The target is a DUF5753 domain-containing protein from Oomycota.

Target sequence: MVHYTLAGRVSSEEYAICDRLLDIMAAILPDCQITKLPSRTDRWPNDAAKLMRLYGFNLPTSSNLVISDVAIWTDTGRLLCSDVDTFSTFVGRNYGVQLDLTEAEVLLYIKANVDELRRQEQQAGDMAT

Starting nanobody, numbered sequentially: QVQLQESGGGLVQAGGSLTLSCAVSGLTFSRYAIGWFRQAPGKEREFVAAILSSGPIRYYTDSVKGRFTISRDNAKNTVFLQMNSLKPEDTAVYYCAAGEGSSLSGIVRLDNYDYWGQGTQVTVSS

All structures and binding changes here are computed predictions, not laboratory measurements.

What does S53T, at a CDR2 serine that only grazes target Asp85, do to predicted binding strength? It leaves it about the same, so the starting design remains the parent, the best design so far. Threonine also just grazes Asp85, and its extra methyl group appears to add little.

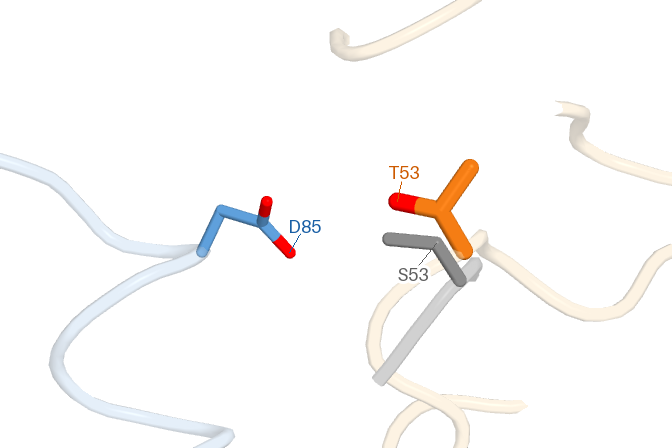
S53T beside target Asp85, with the old side chain gray, the new one orange and target residues blue. Only one of the repeated predictions is pictured each time, with dashes for its possible hydrogen bonds; only those that persist from model to model count as bonds in the text.

If we make S53R/Y59I, changing that serine and a CDR2 tyrosine resting on target Leu101, do we lose predicted affinity? No, it is roughly kept, and the parent stays. Binder Arg53 forms a salt bridge with target Asp85, and Ile59 still lies against target Leu101. The contacts do not explain why the added charge pair brings no net gain.

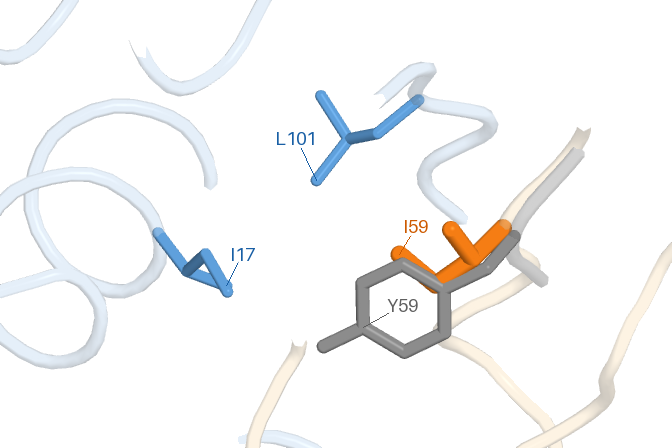
Y59I with target Ile17 and Leu101.

Binder Ser54 brushes target Asp85, Ser88 and Thr89, while Leu104 in CDR3 leans on target Glu13 and Val106. Does S54N/L104G improve recognition of the target? Yes, predicted recognition improves, and both swaps carry forward. Binder Asn54 hydrogen-bonds to Ser88 and Thr89 on a target helix. Gly104 makes little contact, but its neighbor Ser105 gains a hydrogen bond to target Glu13. The longer amide side chain probably reaches the helix's hydroxyls better than serine does, though neither swap is tested alone.

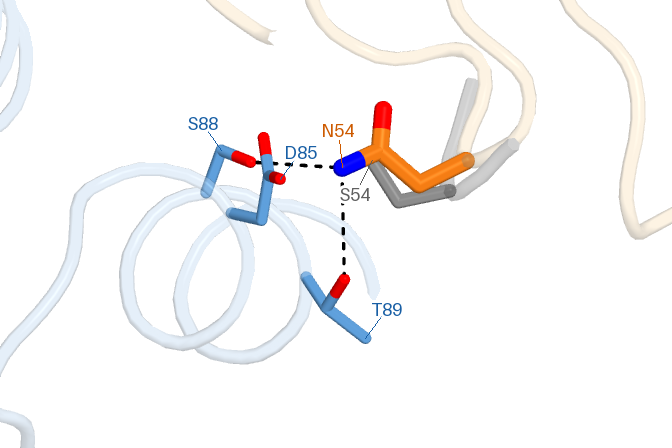
S54N with target Asp85, Ser88 and Thr89.

Arg58 in CDR2 pairs its backbone with target Leu99 and Leu101, hydrogen-bonds to Gln98 and forms a salt bridge with Asp100. How does R58K affect binding? Predicted strength decreases, so the parent keeps arginine. Lysine holds the backbone pairing but loses both side-chain interactions. Positive charge alone seems insufficient where arginine's broad guanidinium group can engage two neighbors.

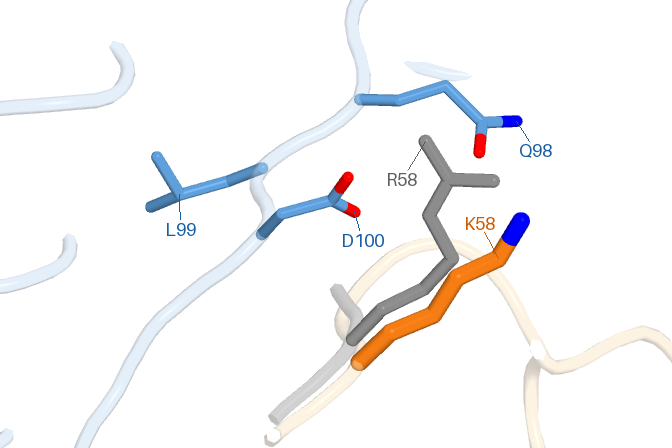
R58K with target Gln98, Leu99 and Asp100.

Pro56 in CDR2 sits against target Ser88 and shares a backbone hydrogen bond with Leu99. Does P56F cost us predicted affinity? No, we gain it, and this becomes the parent. Phe56 keeps those contacts and also covers target Thr89, Gly92 and Arg93. Glycine has no side chain, so Gly92 likely leaves room on the helix for a flat ring. Binder Gly55 and Ser103 also gain hydrogen bonds, to target Gln98 and Glu14 respectively.

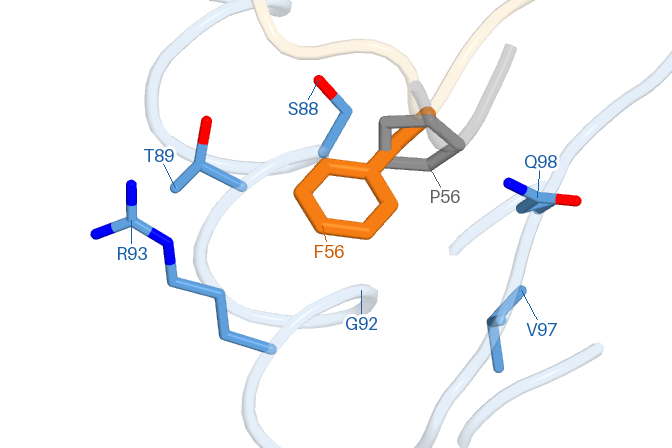
P56F with target Ser88, Thr89, Gly92 and Arg93.

Binder Asn54 now hydrogen-bonds to target Ser88, Thr89 and the Asp85 backbone, and Phe56 lies along the same helix. Does N54S/F56G give better recognition? No, modelled recognition worsens, and the parent stands. Of those three bonds, Ser54 keeps only the one to Ser88, while Gly56 retains just its backbone bond to target Leu99. Both swaps plausibly loosen the hold on the helix, but their shares cannot be separated.

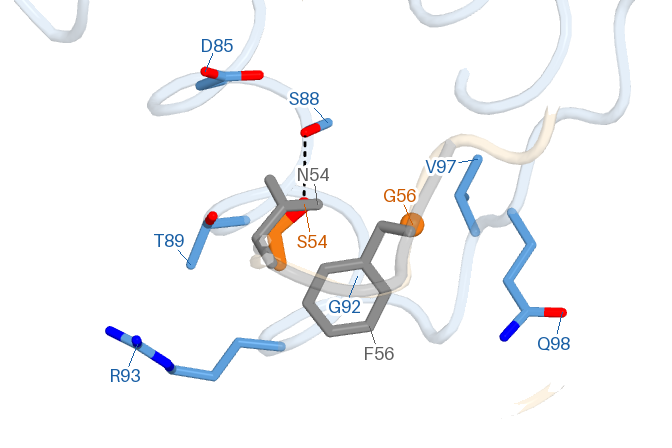
N54S/F56G with target Asp85, Ser88, Thr89, Gly92 and Arg93.

What is the impact of L52Y/F56P, which replaces a CDR2 leucine skimming target Asp85 and the ring over target Gly92? Computed binding strength decreases, and neither swap is kept. Tyr52 engages Asp85 no more than leucine does. Pro56 touches target Ser88 and Gln98 but gives up Thr89, Gly92 and Arg93, and binder Asn54 loses its bond to Thr89. Given the earlier gain from P56F alone, removing the ring is the likely cause.

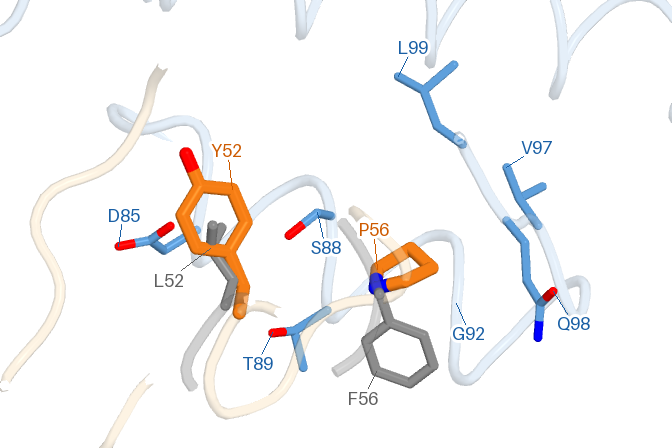
L52Y/F56P with target Asp85, Ser88, Thr89, Gly92 and Gln98.

In CDR3, Ser105 bonds to target Glu13 through both backbone and side chain and touches Glu103, while binder Gly106 hardly reaches Glu13. If we make S105F/G106L, does predicted affinity fall? No, it stays about level, and the parent is unchanged. Phe105 keeps the backbone bond and nestles against target Glu13, Glu103, Val106, Leu107 and Ile110, whereas binder Leu106 finds no lasting partner. The added packing may simply offset the lost hydroxyl bond.

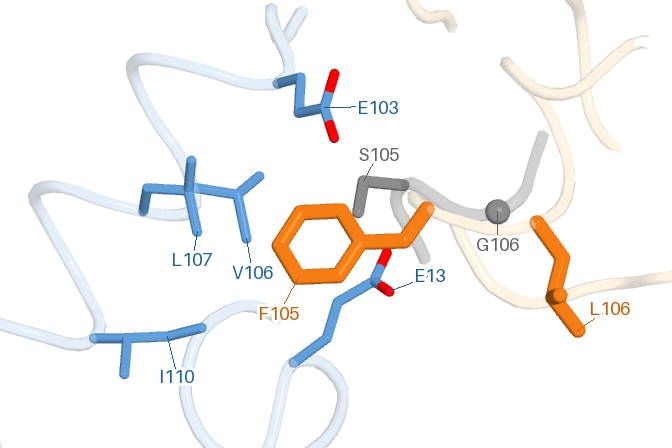
S105F/G106L with target Glu13, Glu103, Val106, Leu107 and Ile110.

Does G101S, at a CDR3 glycine with no stable target contact, confer improved recognition? No, predicted recognition is essentially unaffected, and the parent keeps glycine. Serine makes no stable contact either, which fits the neutral result.

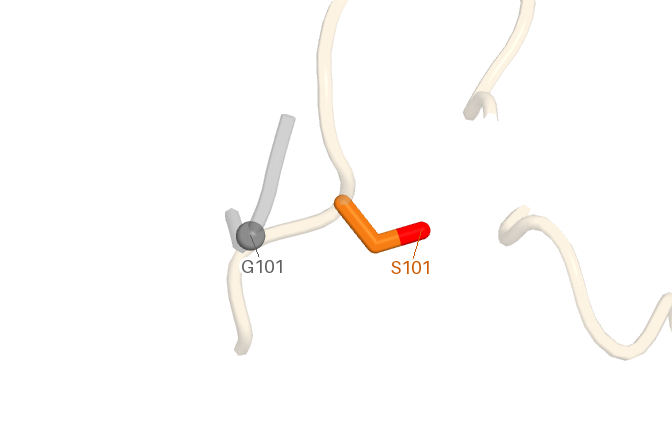
G101S, with no target residue near enough to draw.

Binder Leu52 lies at the fringe of target Asp85, and Gly104 at the fringe of target Glu13 and Ile17. How does L52H/G104K change binding? Predicted strength increases, and both swaps join the parent. His52 presses against Asp85 and hydrogen-bonds to it. Lys104 runs alongside target Glu13 and Glu14, forming a salt bridge with the latter. A hydrogen-bond donor and a positive charge each suit an acidic surface, so either or both could account for the gain.

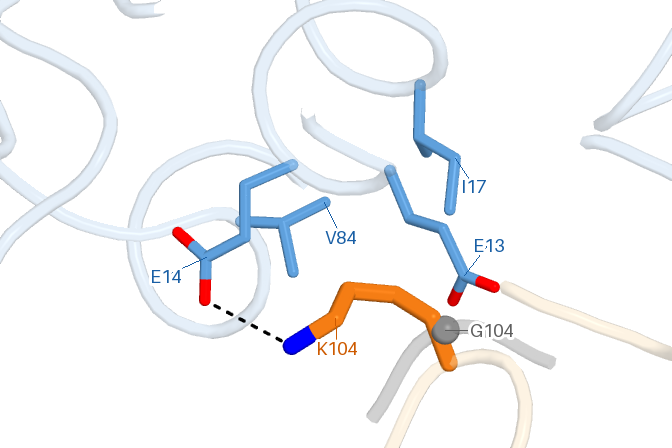
G104K with target Glu13, Glu14, Ile17 and Val84.

Binder Gly101 still has no lasting contact with the target. If we make G101S in this parent, do we lose predicted affinity? No, we gain it, and the swap carries forward. Ser101 itself remains unengaged, but binder Ser103 gains a hydrogen bond to target Ser88 and binder Tyr59 meets target Thr102, while His52 and Phe56 shed some packing. The effect is probably indirect, perhaps through the shape of CDR3. A swap that is neutral in one parent can evidently help in another.

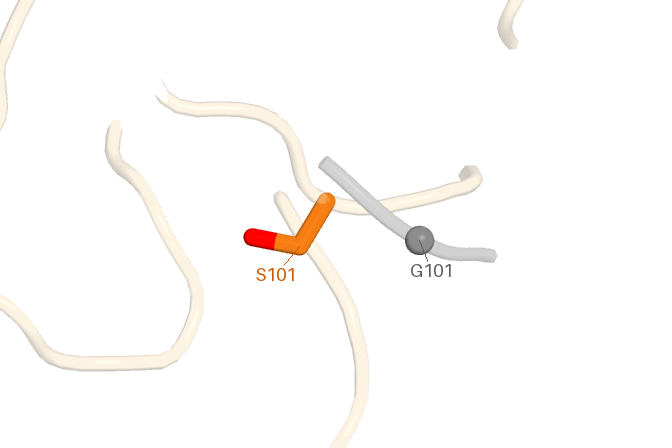
G101S, shown without target residues because none is close enough.

Binder Phe56 now rests on target Gly92 and Arg93, with its backbone bonded to Leu99. Does F56Y improve recognition? No, computed recognition is much the same, and phenylalanine stays. Tyrosine makes the same contacts, suggesting that the ring does the work and the hydroxyl is merely tolerated.

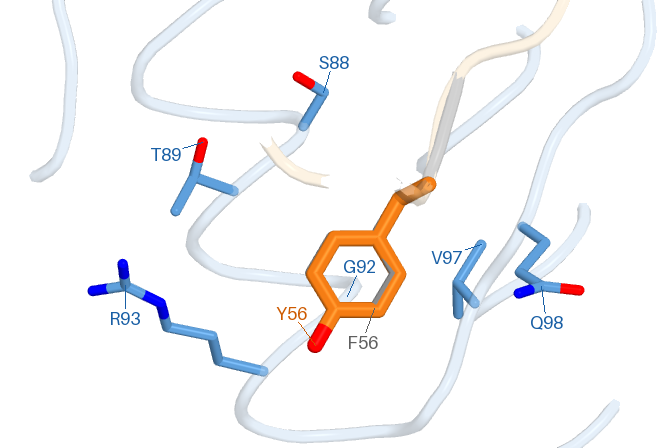
F56Y with target Ser88, Thr89, Gly92 and Arg93.

Binder Arg58 and Lys104 form salt bridges with target Asp100 and Glu14 respectively. What does R58A/K104G do to binding? Predicted strength decreases, and the parent is retained. Ala58 preserves the backbone pairing and Gly104 only brushes target Glu13, so both bridges disappear. Binder Ser103 also loses its contact with target Val84 and its backbone bond to Asp85. The missing charge pairs are a likely cause, in line with R58K, although this round isolates neither swap.

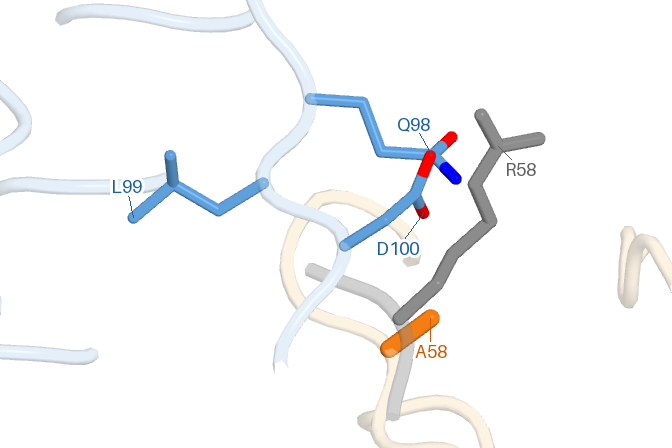
R58A with target Gln98, Leu99 and Asp100.

Binder Ser105 holds target Glu13 through backbone and side-chain hydrogen bonds. If we make S105H, do we lose predicted affinity? Yes, it falls steeply, and serine stays. His105 loses both bonds and scarcely meets Glu13, and binder Ile57 and Tyr59 lose packing over in CDR2. Bulk alone is an unlikely explanation, since phenylalanine is tolerated here in an earlier parent, alongside G106L. That variant keeps the backbone bond to Glu13, which may be the important difference.

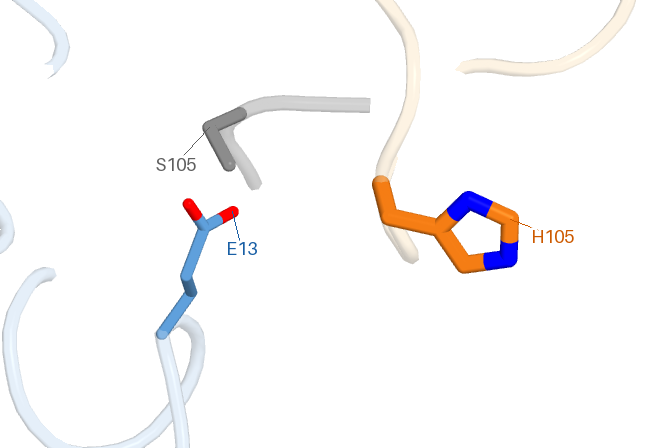
S105H near target Glu13, with the old binder overlaid on the new pose.

Binder Phe56 covers target Gly92 and Arg93, and Ser102 in CDR3 lightly touches target Asp85. Does F56R/S102D confer better recognition? No, predicted recognition becomes far worse, and both swaps are discarded. Arg56 keeps Gly92 and the backbone bond to target Leu99 but loses Arg93, while Asp102 has no stable target contact. Binder Ile57 and Tyr59 again lose packing. Each swap puts a charge near a like charge on the target, so repulsion is plausible at either site.

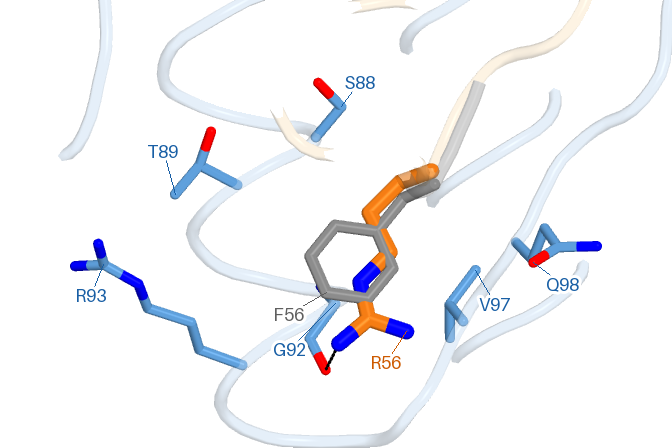
F56R with target Ser88, Thr89, Gly92 and Arg93.

The best design overall carries L52H/S54N/P56F/G101S/L104K and is predicted to bind far better than the start, with a confidently modelled interface.

Final sequence: QVQLQESGGGLVQAGGSLTLSCAVSGLTFSRYAIGWFRQAPGKEREFVAAIHSNGFIRYYTDSVKGRFTISRDNAKNTVFLQMNSLKPEDTAVYYCAAGESSSKSGIVRLDNYDYWGQGTQVTVSS

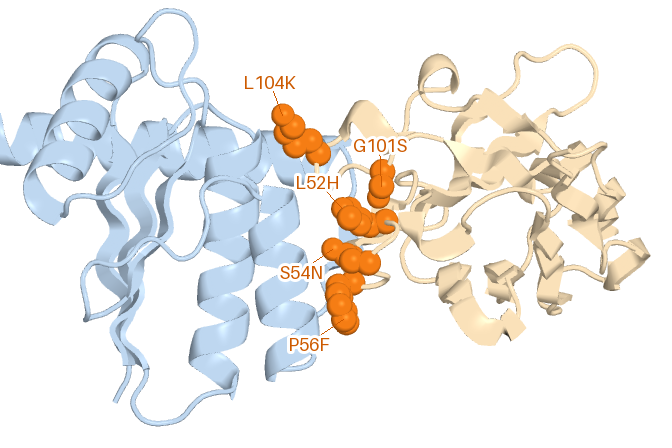
The whole final complex, with the target pale blue, the binder pale orange and side chains that differ from the start as orange spheres.

The predictions favor a binder whose backbone at positions 56, 58 and 60 pairs with the target strand from Leu99 to Leu101, with arginine at 58 to bridge to target Asp100. Framework Asp62 and Lys65, never varied, add polar contacts to target Thr102 and Glu105. Along the nearby helix, the models favor an aromatic ring at binder position 56, over target Gly92 and Arg93. Hydrogen-bonding His52 and Asn54 appear to suit target Asp85, Ser88 and Thr89, though each arrives with a second swap.

In CDR3, the favored combination is Lys104 facing target Glu14, a residue at 105 that keeps its backbone bond to target Glu13, as serine does, and Ser101, which helps once His52 and Lys104 are present. The predictions argue against lysine at 58, histidine at 105 and removing the ring at 56, and, more tentatively, against placing like charges beside target Arg93 and Asp85.